# Mutating a minibinder against a Brevundimonas DUF7684 family protein

Target sequence: MTLEVVFPLPVSYVHLTAGEKPVGTLPAAPFIAVIVGARSVEANWQSAVSHWLVENRCLYACSWGVDAEAWHDSIDWANLEADGFNVTEASHVMTTCHDEESLDEVFWFAGHATHHGVITLEHVLIVDISPEAREADMLSRYAQAQTLEDED

Starting binder: MLELKDLSLNSYLFKTIEGLEEYIAFMEARRNGRTSITEEEFEEFKKTKYFKRLVRYYIKYHPEHFEFLFQ

The two are predicted to dock like this:
Amino acid sequence: MTLEVVFPLPVSYVHLTAGEKPVGTLPAAPFIAVIVGARSVEANWQSAVSHWLVENRCLYACSWGVDAEAWHDSIDWANLEADGFNVTEASHVMTTCHDEESLDEVFWFAGHATHHGVITLEHVLIVDISPEAREADMLSRYAQAQTLEDED
Amino acid sequence: MLELKDLSLNSYLFKTIEGLEEYIAFMEARRNGRTSITEEEFEEFKKTKYFKRLVRYYIKYHPEHFEFLFQ
Repeated sequence: MTLEVVFPLPVSYVHLTAGEKPVGTLPAAPFIAVIVGARSVEANWQSAVSHWLVENRCLYACSWGVDAEAWHDSIDWANLEADGFNVTEASHVMTTCHDEESLDEVFWFAGHATHHGVITLEHVLIVDISPEAREADMLSRYAQAQTLEDED
Repeated sequence: MLELKDLSLNSYLFKTIEGLEEYIAFMEARRNGRTSITEEEFEEFKKTKYFKRLVRYYIKYHPEHFEFLFQ
């Protein structure tokens, strides 16, 4: 008898235009965000997006692309501020910065390796920070990425 | 038989690579709705590229949780 491979998590998509109030349908359950940065954004807007995600039950954020480290730090800060600097194990938002990986590798990571220590995460949200929405492309890439094998 | 525990990655320091491997197997079993795995299942899972990839990613992205990295 062998342990079966875990199926990848379901995914949804939101496109955000830099500088505009974040809007979109977010998962009802706690979720993993993959933040895809196509270009630099203003710090105040980045903070607003980060608070929006954390306050709407994002518990794991994977940042990739332009300003990935700044997105990582912004989510960490938003987590502290949302909890009044009293973060618990249940409210802790896990963060990873993916500077050295392709987007496909980040999508695999999000679908397979993003476990929260206390809360079971059931959904991936692609947060696309880009000039134009590209939902079909991003969802297709996420699905294809789940079958990536490690060449190492 | 490995018995699954309620563990928190953020509050747990792993002292050995085998401790991390047990934790990862637990997390994968929990994601599959399981509360236990046999030693045979664990040994077979550890041989997979998938498991080895998970171990590498956990160490890469959560180094603060691994005491053996600081020796």

All structures and binding outcomes here are computed predictions, not measurements.

## Helices 1 and 3

Is it worth making Arg30→Tyr and Arg53→Asn in the starting binder, our first reference?

Probably not; binding is predicted to fall sharply. The binder's Arg30 hydrogen-bonds to the backbone of target His116, while its Arg53 lies against target Trp108 and Asp150 and bonds to the Leu148 backbone. The variant cannot be placed reliably on the target, and either mutation could be responsible.

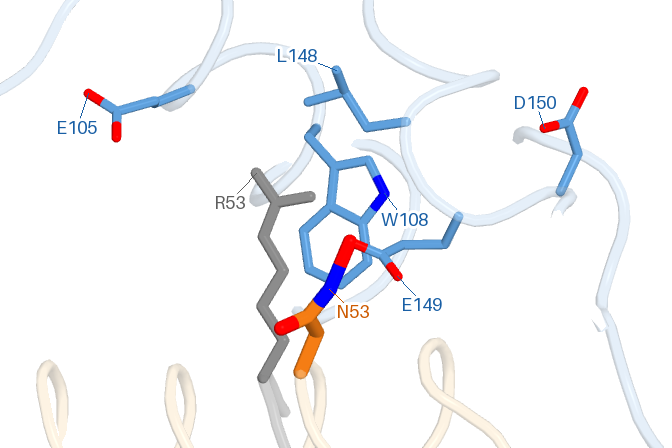
Arg53→Asn near target Trp108, Leu148 and Asp150, with the old side chain gray, the new one orange and target residues blue. The close-ups each come from a single predicted structure, whose polar contacts are dashed; the text follows the consensus of the predictions, so the two can differ.

Would Arg30→Gln with Phe45→Val hurt the binder's grip?

Yes, it is predicted to weaken. Glutamine is shorter than Arg30 and uncharged, and valine is much smaller than the helix 2 ring that rests on target Leu3. Both might fall short of their partners, but the variant's position is too uncertain to tell.

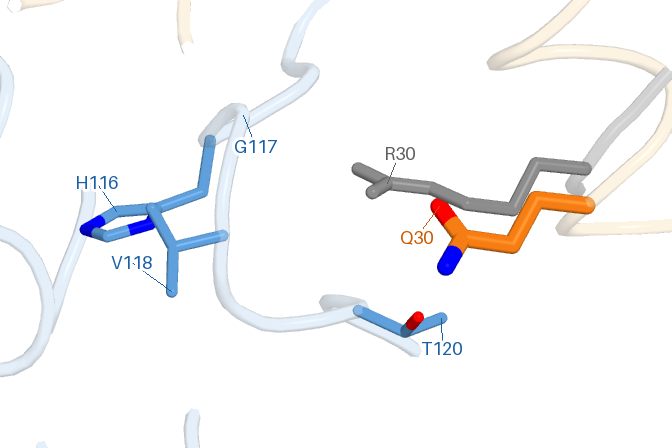
Arg30→Gln beside target His116, Gly117 and Thr120.

With Tyr61→Ala, would you call the binder stronger or weaker?

Neither; predicted binding is comparable, and the reference stays. In helix 3, Tyr61 touches target Thr96 and Phe109 and hydrogen-bonds to His98 and Glu101. Alanine keeps only the Thr96 and Phe109 contacts, and binder Lys60 loses its salt bridge to Glu101. Small gains, such as binder His62 meeting Thr96, may compensate.

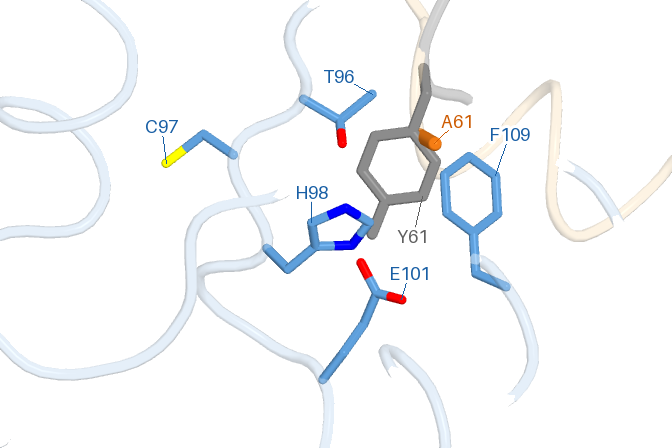
Tyr61→Ala among target Thr96, His98, Glu101 and Phe109.

What does Arg53→Gln do to binding?

Decline, and a steep one in the prediction. This mutation alone leaves the binder without a dependable placement. Arginine's length and positive charge probably suit the site between target Trp108 and acidic Asp150, and glutamine matches neither property.

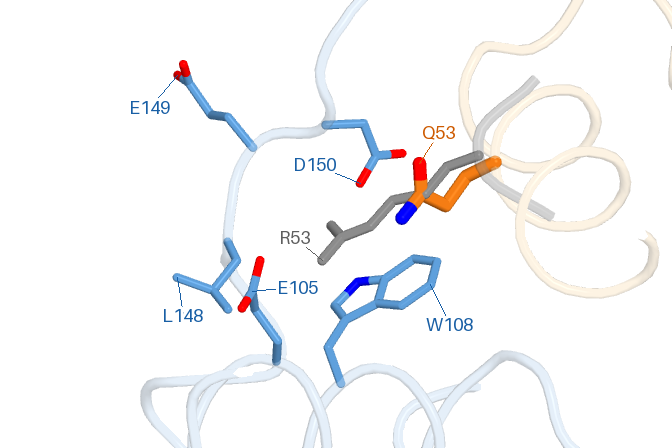
Arg53→Gln near target Glu105, Trp108, Leu148 and Asp150.

I'm curious: do Arg31→Leu, Lys49→His and Leu54→Tyr hold the target more firmly than the reference does?

No, less firmly, according to the model. In helix 1, Arg31 touches target Leu9 and His115 and bonds to the His112 backbone, which leucine's side chain cannot do. In helix 3, Leu54 nestles against target Trp108, His112 and Ala113, where tyrosine may be too bulky, while Lys49 has no lasting partner. With no clear bound arrangement, these effects cannot be separated.

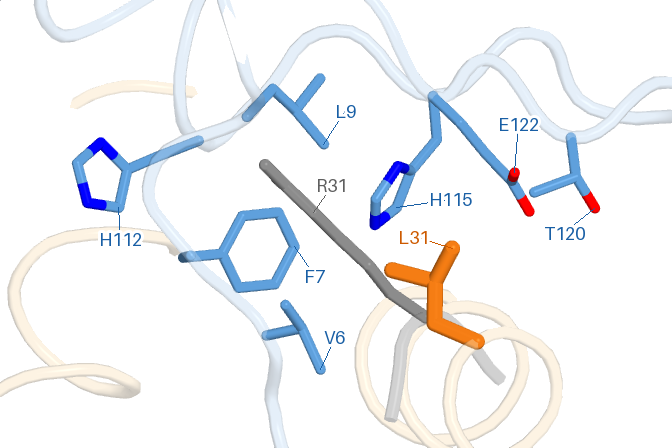
Arg31→Leu near target Leu9, His112 and His115.

## The binder's N-terminal loop

Is Asp6→Phe worth making?

Probably, yes. A gain in binding is predicted, and this variant becomes the reference. Asp6 has no consistent contact, whereas phenylalanine leans on target Glu89. Removing a negative charge near that glutamate may help too. Binder Arg30 adds bonds to the target backbone at Gly117 and Ile119, and Arg31 at Leu121, though binder Glu41 leaves target Met1.

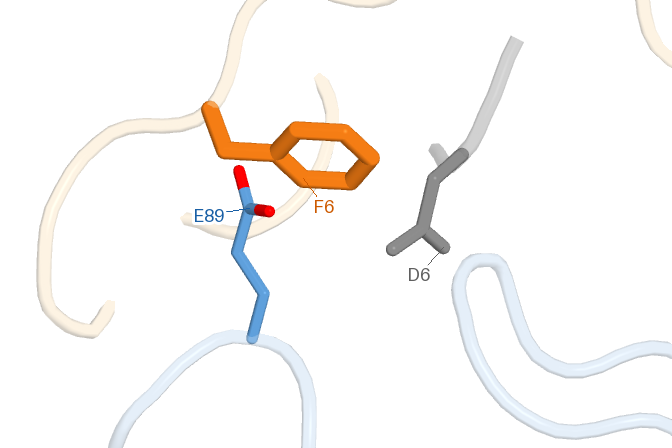
Asp6→Phe beside target Glu89, with the old binder laid onto the new pose.

Would Asn10→Phe loosen the binder's hold?

Yes, the model has it weakening greatly. Asn10 has no steady partner in this reference, and the new ring reaches target Glu89 and His92. However, the binder shifts: its Glu28 loses a hydrogen bond to target His115, and its Arg30 loses those to His116 and Gly117. Accommodating the ring seems to cost more than it returns.

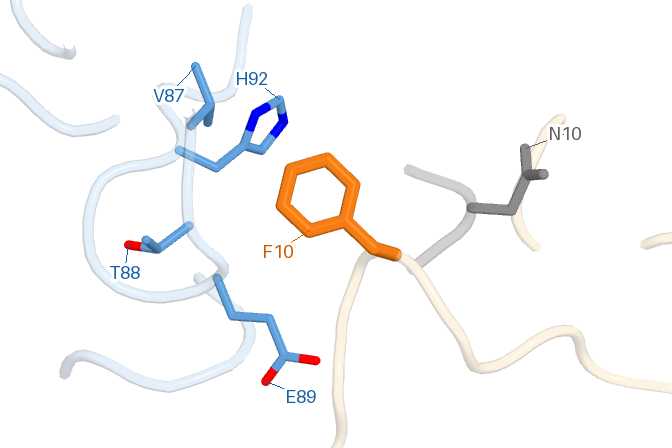
Asn10→Phe near target Glu89 and His92, with the old binder laid onto the new pose.

## Helix 1 and the surrounding contacts

Does Arg31→Tyr make a stronger or weaker binder?

Much weaker, as modelled. Arg31 bonds to the target backbone at His112, Thr114 and Leu121. Tyrosine keeps only the Leu121 bond, while settling against Val6, Phe7, His115, Thr120 and Leu121. Binder Arg30 also loses its bond to target Ile119. In this setting, the added packing apparently does not make up for the losses.

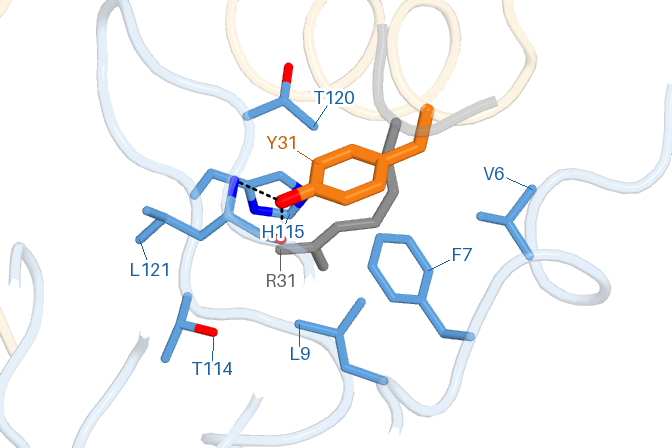
Arg31→Tyr among target Val6, Phe7, Thr114, His115 and Leu121.

What verdict describes the effect of Asn32→Ile with Tyr57→Lys?

Improvement is the prediction, so both mutations enter the reference. Tyr57 lies against target Trp108 and Phe109. Lysine retains the Phe109 contact and forms salt bridges with Glu101 and Glu105, and binder Arg53 now pairs with Glu105 too. Ile32, like the asparagine, only grazes target Leu3. Charge pairing is a plausible explanation, though neither mutation is tested alone.

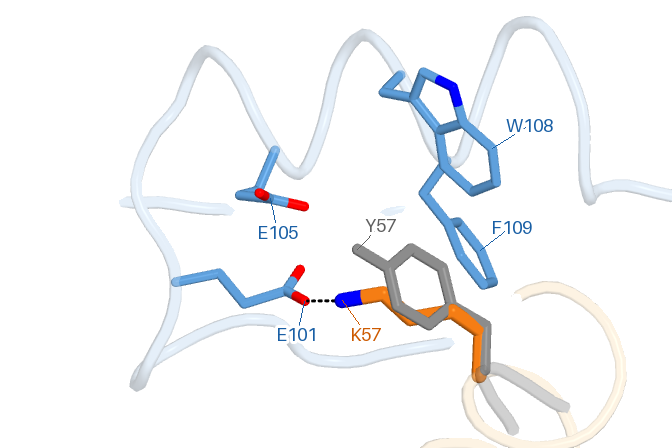
Tyr57→Lys near target Glu101, Glu105, Trp108 and Phe109.

Does Ser11→Asn leave the target bound more firmly?

No, about as firmly in the prediction, so the reference stands. Neither residue holds a contact from this loop position. The salt bridges from binder Arg53 and Lys57 to target Glu105 disappear, which suggests that those particular pairings are dispensable.

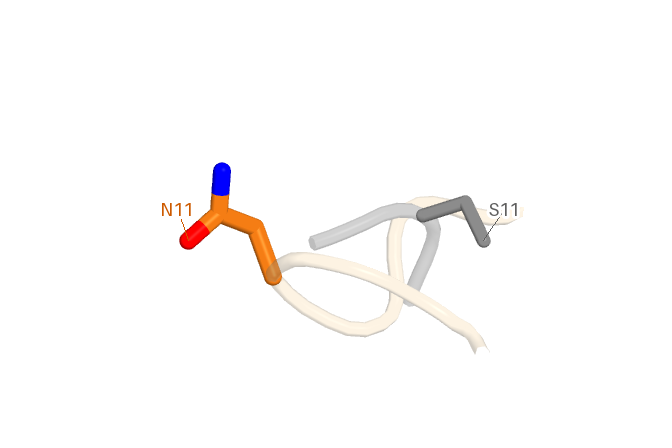
Ser11→Asn, with the old binder laid onto the new pose and no target residue close enough to draw.

How about Glu28→Leu: is it worth it?

Probably not; a large drop in binding is expected. Glu28 hydrogen-bonds to target His115, while leucine cannot and merely brushes target Leu3. Binder Arg31 also loses its packing on His115. Although binder Tyr23 picks up that histidine, it appears to be a poor substitute.

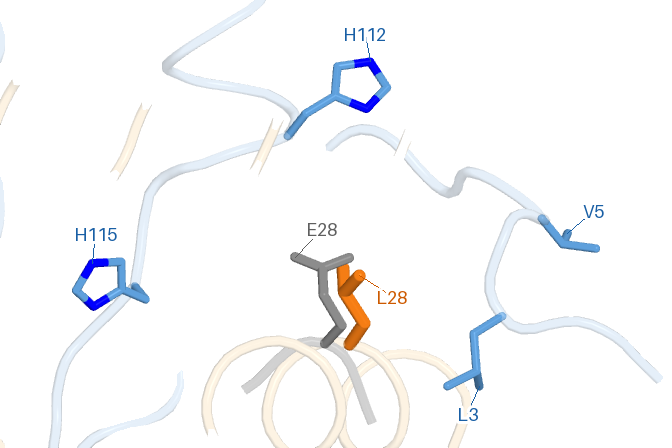
Glu28→Leu near target Leu3 and His115.

Would Phe14→Ile, Ala29→Leu and Arg31→Tyr together hurt the binder's grip?

No, they are predicted to improve it, and all three are carried forward. Position 14 stays clear of the target. Leu29 reaches target Met1, where alanine only skimmed Leu3. Tyr31 trades arginine's backbone bonds at His112 and Thr114 for one at Leu121, and fits against the largely nonpolar Val6, Phe7, Leu9, Thr120 and Leu121. Binder Asn10 also bonds to target His92.

Arg31→Tyr alone fared badly in an earlier reference, so its effect seems to depend on the surrounding sequence. No single mutation can take the credit.

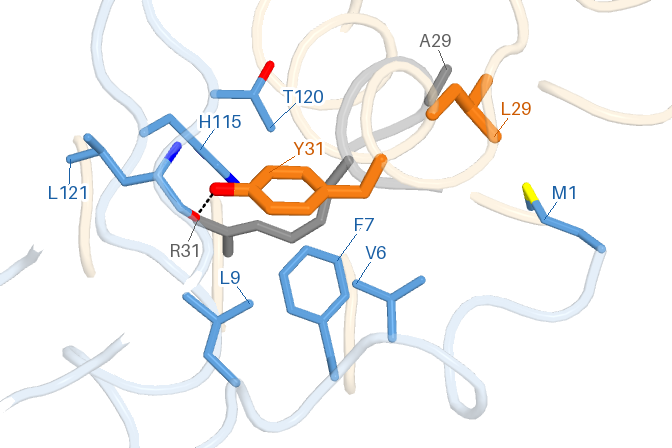
Arg31→Tyr and Ala29→Leu near target Met1, Val6, Phe7, Leu9 and Leu121.

Is the binder stronger or weaker after Met27→Gln and Glu28→Leu?

Far weaker, by prediction. Gln27 keeps methionine's contact with target His115 but not with Gly117. Leu28 gives up glutamate's His115 hydrogen bond and its packing on target Leu3 and Phe7. Binder Asn10 and Ser11 also release target His92 and Glu89. The result agrees with Glu28→Leu alone, leaving Gln27's share unknown.

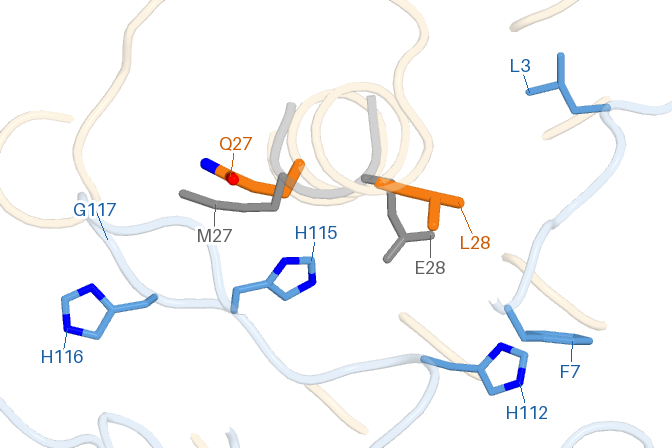
Glu28→Leu and Met27→Gln near target Leu3, Phe7, His115 and Gly117.

What is the consequence of Leu29→Ile?

Decline, in the computed binding. Both side chains touch target Met1, and binder Ile37 now does too, while binder Ser11 loses its bond to target Glu89. The local contacts explain little, though isoleucine's branching near the backbone may suit helix 1 less well.

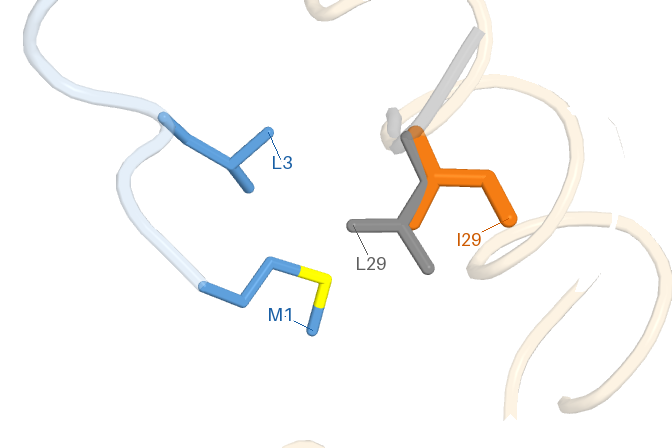
Leu29→Ile beside target Met1 and Leu3.

## The loops and helix 2

Do Arg34→Leu and Phe70→Asn secure the target more firmly than the reference does?

No, far less firmly, the prediction says. Neither original loop residue has a steady contact. Leu34 gains one with target Met1, and Asn70 gains none. Binder Arg56 adds a salt bridge to target Asp152, but binder Asn10 and Ser11 lose target His92 and Glu89. These distant losses may matter, although their cause is unclear.

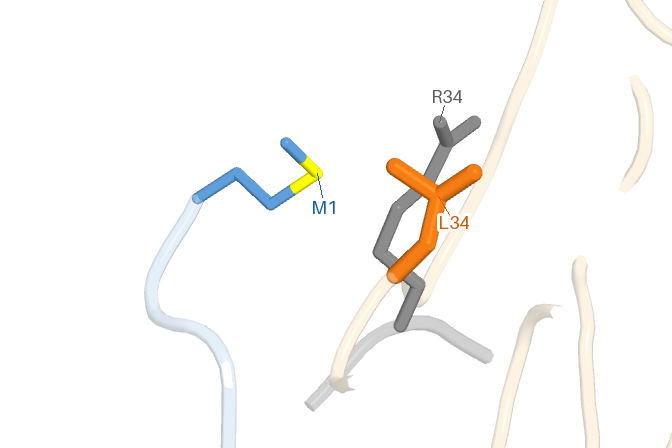
Arg34→Leu beside target Met1.

Is Asn10→Phe with Phe45→Leu worthwhile?

Probably not; binding is expected to fall. Asn10 now hydrogen-bonds to target His92, whereas phenylalanine hardly reaches target Glu89. Phe45 covers target Met1 and Leu3, but leucine only brushes Met1. Binder Tyr58 also loses target His115. Either mutation could contribute, and this ring at position 10 has already fared poorly alone.

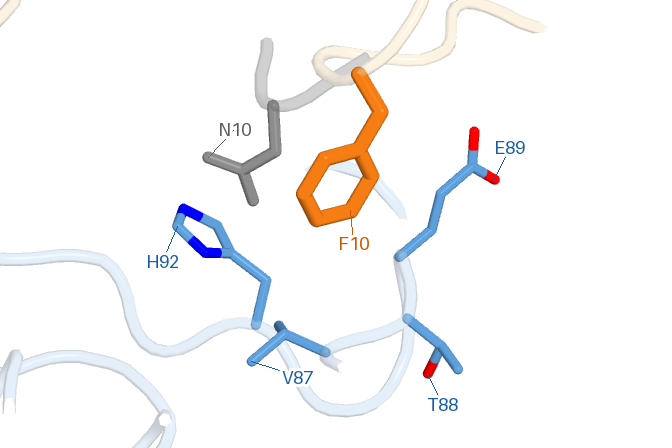
Asn10→Phe near target Glu89 and His92, with the old binder laid onto the new pose.

Would Ser8→Gly, Glu41→Asp and Phe45→Leu hurt binding?

Yes, a weaker grip is predicted. Ser8 only skims target Glu89 and Gly117, while glycine forms a backbone-to-backbone hydrogen bond with Gly117. In helix 2, however, Asp41 loses glutamate's faint touch on target Met1, and Leu45 loses both Met1 and Leu3. Binder Asn10 also leaves target His92. The new bond apparently cannot offset all this.

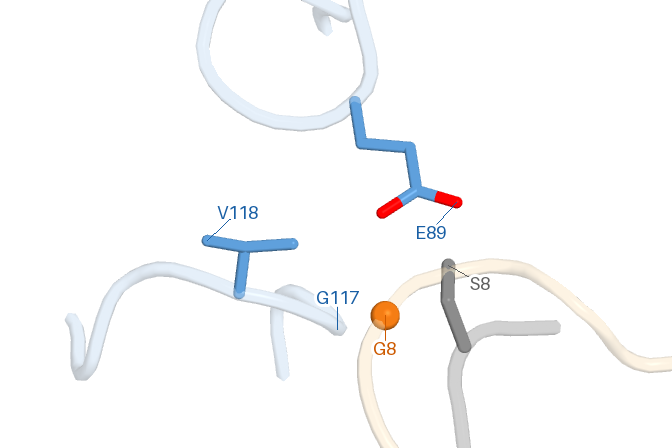
Ser8→Gly near target Glu89, Gly117 and Val118.

Would you call the Glu28→Ile, Tyr31→Arg and Phe45→Leu variant stronger or weaker?

Weaker, by a wide predicted margin. Ile28 lacks glutamate's bond to target His115. Arg31 bonds to the target backbone at Phe7, Gly111 and His112, but of tyrosine's packing it keeps only Leu9. Binder Arg30 loses target His116 and Gly117. Since Leu45 retains target Met1 and Leu3 here, the helix 1 mutations are the likelier cause.

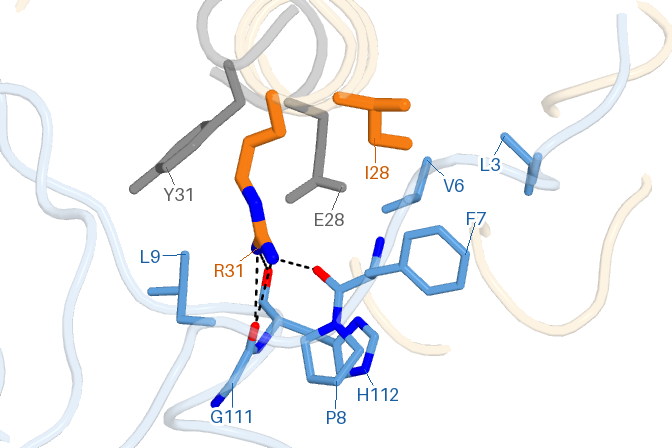
Tyr31→Arg and Glu28→Ile near target Leu3, Val6, Phe7, Leu9 and His112.

## The whole interface

The best design carries Asp6→Phe, Phe14→Ile, Ala29→Leu, Arg31→Tyr, Asn32→Ile and Tyr57→Lys. It is predicted to bind far better than the starting binder, with a confidently modelled interface.

Final binder: MLELKFLSLNSYLIKTIEGLEEYIAFMELRYIGRTSITEEEFEEFKKTKYFKRLVRKYIKYHPEHFEFLFQ

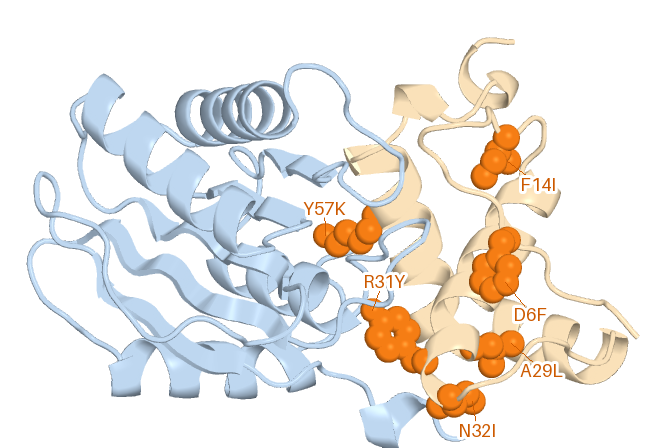
The final complex, with the target pale blue, the binder pale orange and side chains that differ from the start as orange spheres.

On helix 3, the predictions favor long, positive side chains facing the target's Glu101, Glu105 and Asp150, above all Arg53, with Lys57 nearby. Binder Tyr50 and Leu54 cover target Trp108 and His112, while the ring of binder Tyr61 appears dispensable.

On helix 1, they favor Glu28 bonding to target His115, and every variant that replaces Arg30, the partner of the target's His116 and Gly117 backbone, fares worse, though always alongside other mutations. Binder Leu29 and Phe45 supply nonpolar cover for the target's N-terminus. Tyr31 suits the target patch around Phe7 and Leu121, but is favored only in combination. In the binder's N-terminal loop, the preference is for Phe6 by target Glu89 and small, polar Asn10 by target His92.

The predictions argue against shortening and neutralizing Arg53, making position 28 hydrophobic, or placing phenylalanine at 10 or isoleucine at 29. They also caution against any new contact that comes at the cost of established hydrogen bonds.